Scientist: This site on an IS200/IS605 family transposase from a Chloroflexota bacterium mixes histidines, aromatic rings and positive charges across strands, loops and helices. How does a minibinder cover the greasy parts while satisfying the polar ones?

The target sequence is: MGNERVYGHVTFHPYQRSEALWEEVEDYFYELAADVATRLGFEIIEMVAMPDHVHLLLCMPPWLKVVDVIGQIKGYSARRILQGYPELRGDMKSPGFWAAGYHFVRHTEASLPKVLRYIETQKARGGLE

The starting binder is: QEYEAEKLQTKEELKGVLEYAKRYGEKDKFARFVYHEFFGFSEDATQDEIIAKFEEFVEEKPQ

The two are predicted to dock like this:
Amino acid sequence: MGNERVYGHVTFHPYQRSEALWEEVEDYFYELAADVATRLGFEIIEMVAMPDHVHLLLCMPPWLKVVDVIGQIKGYSARRILQGYPELRGDMKSPGFWAAGYHFVRHTEASLPKVLRYIETQKARGGLE
Amino acid sequence: QEYEAEKLQTKEELKGVLEYAKRYGEKDKFARFVYHEFFGFSEDATQDEIIAKFEEFVEEKPQ
């Protein structure tokens, strides 16, 4: 029924790969990304923010364009983060919160487990090892 | 050995991977994991080798 889901992993980082995603900013990014997912109608299977980069594993209907989805995640989150934490503007000395570009690769349901294990390992090691 | 990931990507998505590889790919650990695990590069692949291969992928992909 035209319902082949698009699975993909995206990563991107703050301007100059600064460590701007500390505790409160990380939690806020999760909320903002979830807001975009609800508004556009895609699913975030998993997400991890490390201090200097993020990972999102996305599942979207085939009629959503990847460039639009990621553009909305980056654009909306950048605006809201800089509104909520204006001190980051001075620290980064940048017109935007995120560096240019992103790394997106499509996956199948068969290739997802390796990516999920990698992402979950990053989450676990960030606190436990 | 199996380079199936390039078959799944659109031409536009491959261009995005290429641009990311040019800008960040040498030092980005996750990107290097993806190159090795899903695009079949050796763990020792140089940035130049990665860029050259993705340029081929882009050129060969239909619009």

Colleague: We can compare each variant with the parent sequence, meaning the best design so far. Every structure and binding outcome here is computed, not measured.

Scientist: The binder's Y20 packs against target H13, Y102 and H103. Its Y24 touches H13 and hydrogen-bonds to the A100 backbone, while F39 rests on V105. How would binding shift with Y20F, Y24W and F39A?

Colleague: It would likely weaken sharply, and no reliable bound structure emerges. Lost tyrosine hydroxyls or lost cover over V105 could be responsible, but their effects cannot be separated.

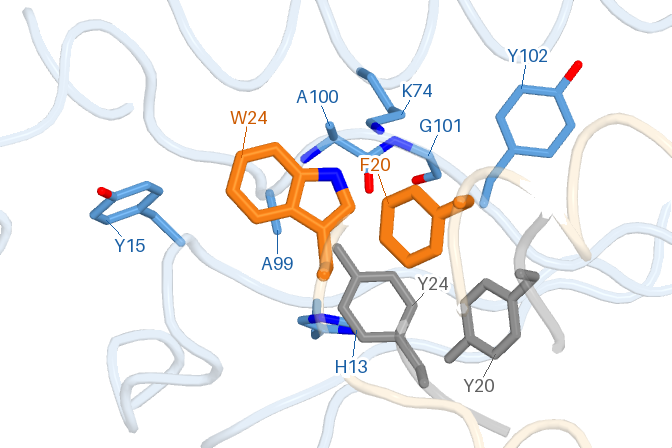
Y20F and Y24W are overlaid on the parent pose near target H13, A100 and Y102, with old side chains gray, new ones orange and target residues blue. These views use one predicted model apiece and draw its polar contacts as dashes; some don't hold up in repeat predictions, and the text doesn't count them.

Scientist: L8, in a binder loop, lies against target R106, H107 and T108. What happens to predicted affinity with L8P?

Colleague: It falls steeply, and the binder's placement becomes uncertain. Proline removes leucine's reach and restricts the backbone, which may disturb the neighbouring Q9's hydrogen bond to the target.

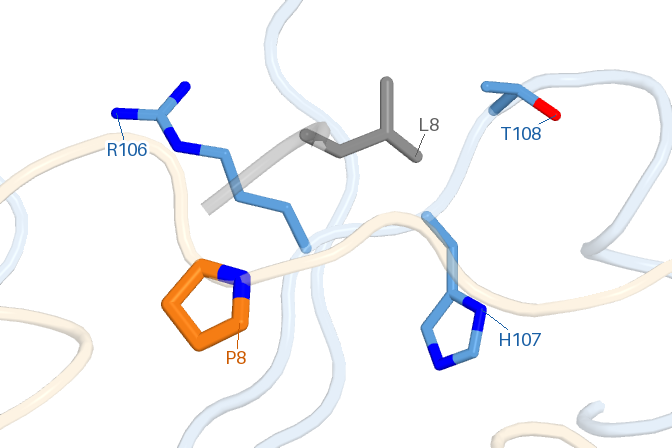
L8P is overlaid on the parent pose beside target R106, H107 and T108.

Scientist: K29, in the binder's second helix, only grazes target Y118. Is K29A likely to make the binder stickier?

Colleague: No, likely less sticky. Alanine grazes Y118 too, so the contacts don't explain the drop.

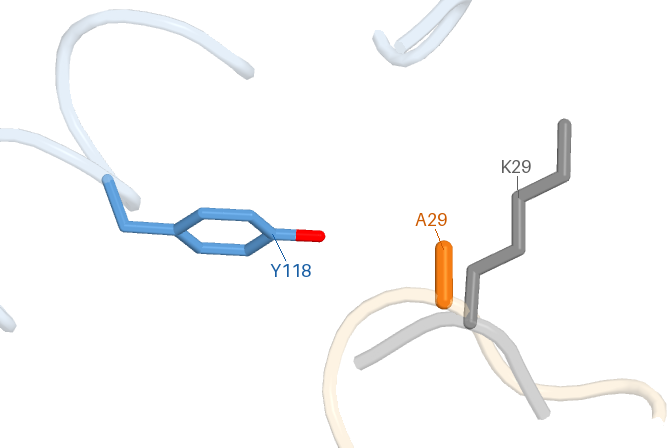
K29A is shown beside target Y118.

Scientist: Binder Q9 packs against target V105 and R106 and hydrogen-bonds to the R106 backbone. F30 nestles among H9, T11, H55 and Y118, and F38 meets H107, K114 and V115. Are Q9E, F30D and F38L favourable together?

Colleague: They are predicted to be strongly unfavourable, with no dependable complex. Putting a charge where F30's ring was enclosed is a plausible cost, though the other substitutions may contribute.

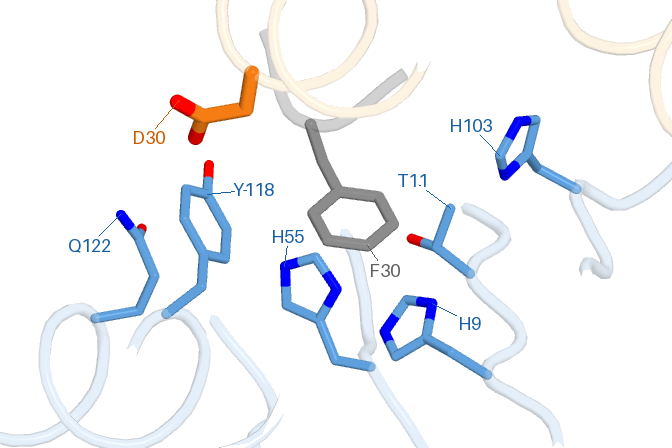
F30D is overlaid on the parent pose among target H9, T11, H55 and Y118.

Scientist: In the binder's first helix, E13 packs against target F104 and R106 and forms a salt bridge with that arginine. Y20 covers H13, Y102 and H103, while A31 in the second helix brushes H103. How would binding respond to E13K, Y20L and A31L?

Colleague: It would probably weaken greatly, leaving the docking unresolved. Lysine could repel R106, but the leucines also remove a ring and add bulk, so the cause is unclear.

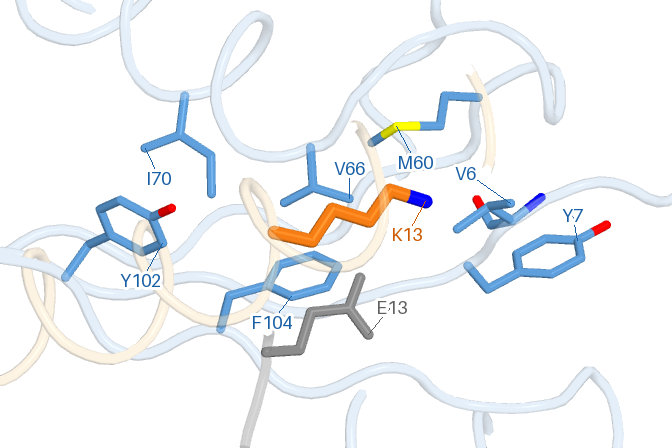
E13K is overlaid on the parent pose near target V66, Y102 and F104.

Scientist: The binder's E13 pairs with target R106, its D28 pairs with R17, and its F33 leans on Y118. Describe the predicted affinity with E13D, D28E and F33Y.

Colleague: Predicted affinity falls a long way, without a trustworthy binding arrangement. Both acids keep their charge but change length, so salt-bridge geometry may matter. The added hydroxyl could also be at fault.

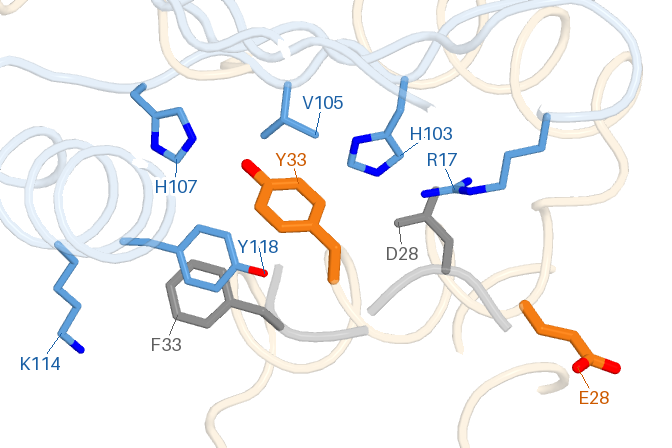
F33Y and D28E are overlaid on the parent pose near target R17, K114 and Y118.

Scientist: Binder L8 and Q9 line the target from V105 to T108, and Y24 meets H13 and the A100 backbone. Would L8A, Q9T and Y24L make it stickier?

Colleague: No, likely far less sticky, and the model cannot place it with confidence. All these side chains get smaller, perhaps giving up packing and hydrogen bonds at both ends of the first helix.

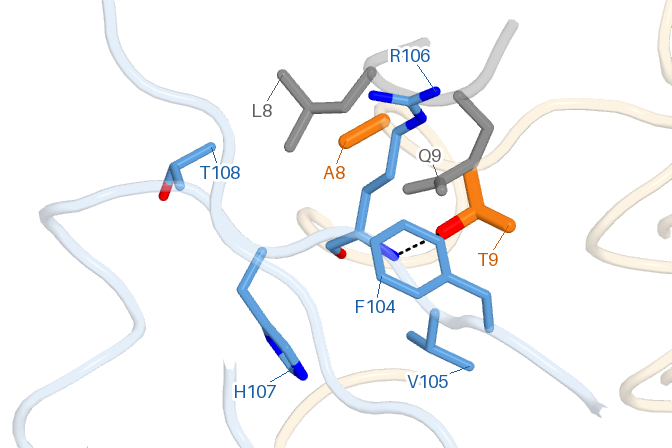
Q9T and L8A are shown beside target V105, R106, H107 and T108.

Scientist: Binder R23 hydrogen-bonds to the target's A100 backbone, Y35 skims H103, and F38 sits against H107, K114 and V115. Is combining R23Q, Y35V and F38L favourable?

Colleague: It looks very unfavourable in the prediction, with no convincing complex. F38L recurs here, but again with other substitutions. Glutamine's shorter reach or valine's poor fit in helices could also matter.

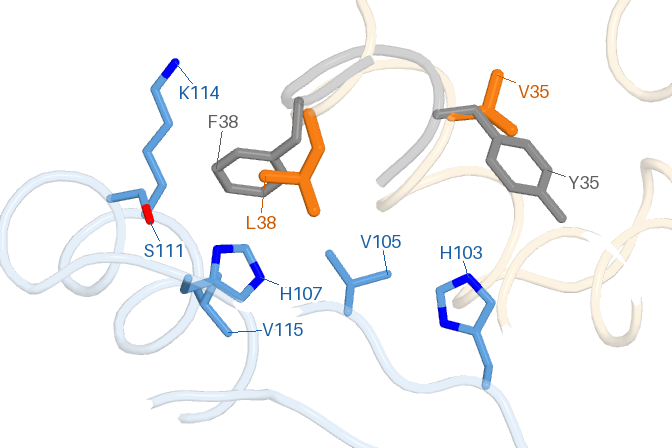
F38L and Y35V are overlaid on the parent pose near target H103, H107, K114 and V115.

Scientist: How would binding shift with E13Y alone, replacing the binder glutamate that contacts target F104 and R106?

Colleague: It would likely weaken severely, and no clear binding mode remains. This isolates the position: a ring apparently cannot replace an acid able to reach R106. The parent sequence is still the starting design.

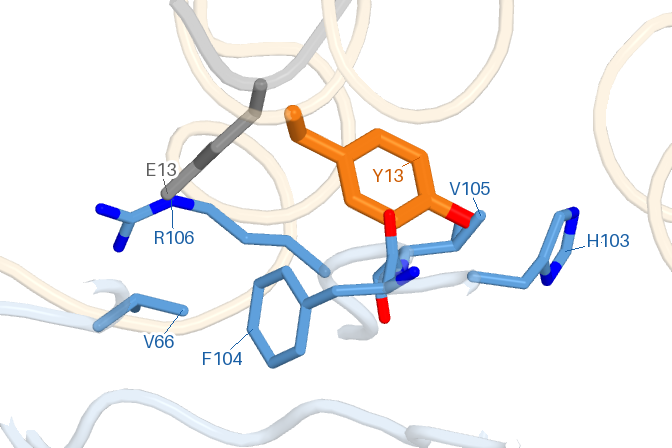
E13Y is overlaid on the parent pose near target V66, F104 and R106.

Scientist: Binder Q9 bonds to the target's R106 backbone, Y24 bonds to the A100 backbone, and F38 packs against H107, K114 and V115. What do Q9M, Y24V and F38Y do to predicted affinity?

Colleague: It drops heavily, and the bound position is unreliable. Methionine and valine lack polar side-chain groups for such bonds, while tyrosine may push a hydroxyl into a snug space. Any of these could contribute.

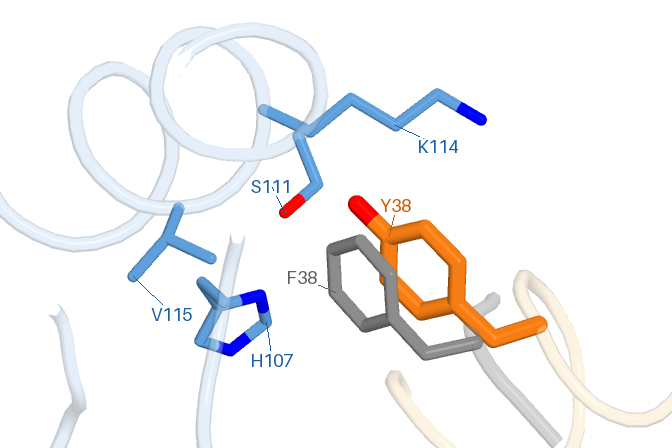
F38Y is overlaid on the parent pose among target H107, S111, K114 and V115.

Scientist: G16, in the binder's first helix, hardly reaches target Y102. Is G16N likely to make the binder stickier?

Colleague: Yes, likely stickier. Asparagine packs against Y102 and hydrogen-bonds to its backbone, although binder L8 loses touch with T108. A small amide seems to fill the gap while satisfying an exposed backbone group. G16N joins the parent sequence.

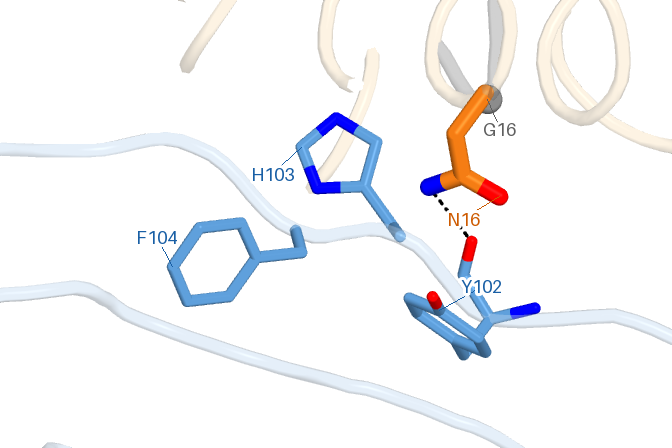
G16N is shown beside target Y102, H103 and F104.

Scientist: Binder K29 has only its glancing contact with target Y118. Is K29G favourable or unfavourable?

Colleague: Strongly unfavourable by prediction, with no settled placement. Glycine may loosen the second helix right beside F30. Alanine suits helices and also fared worse, though, so lysine's length or charge may contribute something the contacts don't reveal.

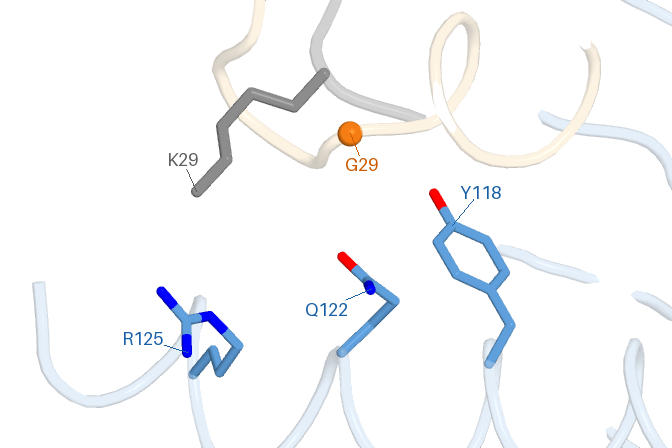
K29G is shown near target Y118, Q122 and R125.

Scientist: Binder V17 brushes target F104 and V105, F33 now packs against K114 and Y118, and V34 rests on H103. How would binding shift with V17I, F33W and V34T?

Colleague: It would probably strengthen. W33 reaches V115 as well as K114 and Y118, T34 hydrogen-bonds to H103, and I17 lightly touches H103 through V105. Binder A31 now packs against H103, while E13 loses its packing on R106 but keeps the salt bridge.

A broader ring on the target helix and a polar partner for histidine are both plausible gains, but neither is isolated. All three substitutions enter the parent sequence.

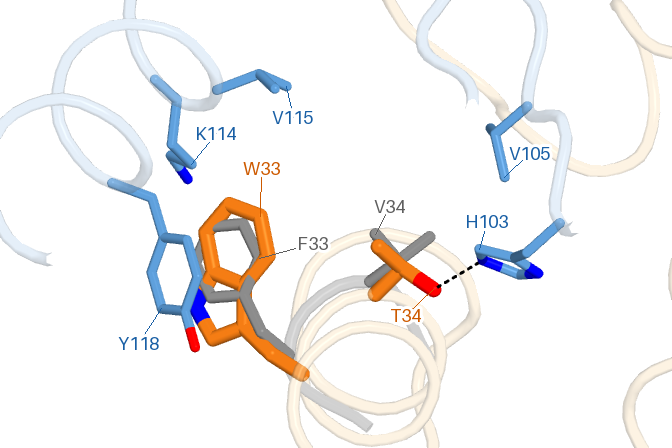
F33W and V34T are shown with target H103, K114, V115 and Y118.

Scientist: In this parent sequence, the binder's loop residue Y3 hydrogen-bonds to target H107 and the R106 backbone, and packs against H107 and S111. Describe the predicted affinity with Y3P.

Colleague: Predicted affinity holds about steady, so Y3 stays. Proline makes no lasting target contact, which suggests that these interactions near the chain's end add little overall.

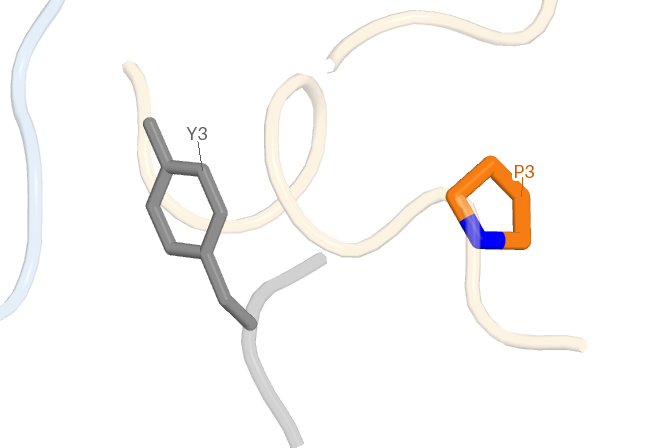
Y3P is shown with the old binder overlaid on the new pose, and no target residue is near enough to draw.

Scientist: Binder E13 meets target F104 and R106, Y24 meets H13 and A100, and F38 meets H107, K114 and V115. Would E13W, Y24H and F38T make it stickier?

Colleague: No, likely much less sticky, and no credible complex forms in the model. Losing the acid echoes E13Y, but the smaller residues at 24 and 38 could share responsibility.

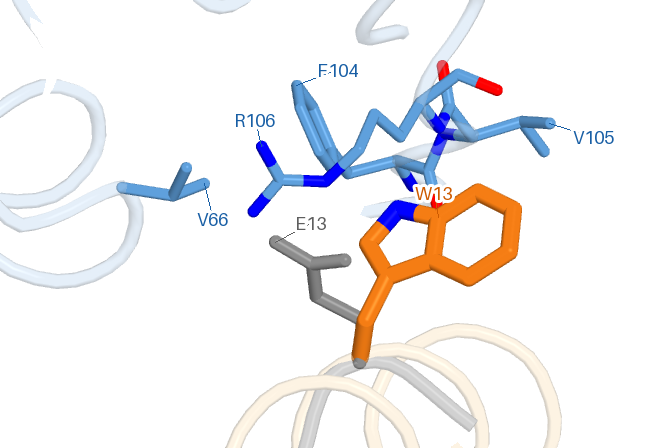
E13W is overlaid on the parent pose near target V66, F104 and R106.

Scientist: Binder T34 hydrogen-bonds to target H103. Is T34S favourable or unfavourable?

Colleague: Neither; it looks neutral in the prediction, and T34 stays. Serine keeps the bond and packs against H103. Elsewhere, binder Y3 gains a hydrogen bond to S111 and Y20 touches G101. Threonine's methyl appears dispensable when the hydroxyl remains.

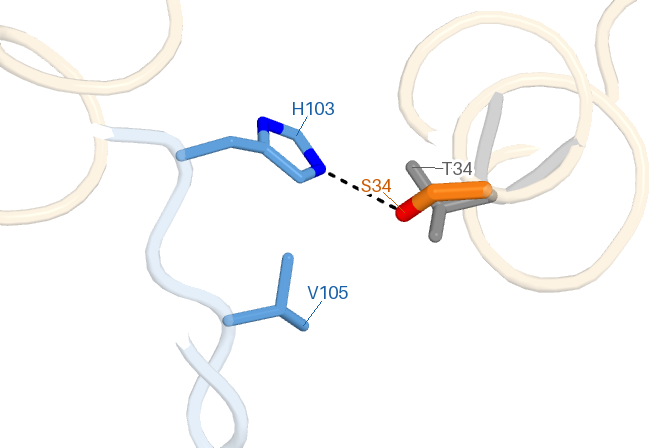
T34S is shown beside target H103 and V105.

Scientist: Which design is best overall?

Colleague: The one carrying G16N, V17I, F33W and V34T. It is predicted to bind far better than the start, with a confidently modelled interface.

Its sequence is: QEYEAEKLQTKEELKNILEYAKRYGEKDKFARWTYHEFFGFSEDATQDEIIAKFEEFVEEKPQ

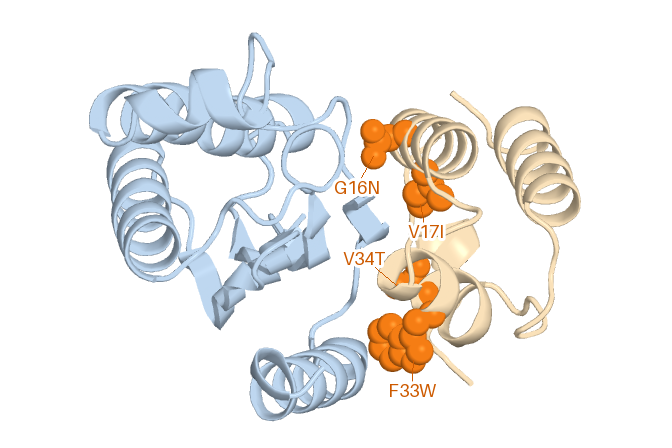
The final complex shows the target in pale blue and the binder in pale orange, with side chains that differ from the start as orange spheres.

Scientist: So what does this target want from a binder?

Colleague: The predictions favour following the target from A100 to H107 with both packing and hydrogen bonds. Single substitutions support the binder's leucine at 8, glutamate at 13 facing R106, and asparagine at 16 reaching the Y102 backbone. They also favour lysine at 29 for unclear reasons, and accept either threonine or serine at 34 beside H103.

Evidence for the rest comes from grouped substitutions and modelled contacts. On the binder, it favours Q9 at the R106 backbone, Y20 and Y24 around target H13, and acids at 28 and 37 facing R17 and K114. The second helix presents broad rings: F30 among the histidines and Y118, W33 and F38 against K114 and V115, and F39 over V105.

The predictions argue against proline at 8, a ring at 13, and alanine or glycine at 29. More tentatively, they discourage shrinking the interface aromatics or putting a charge at 30.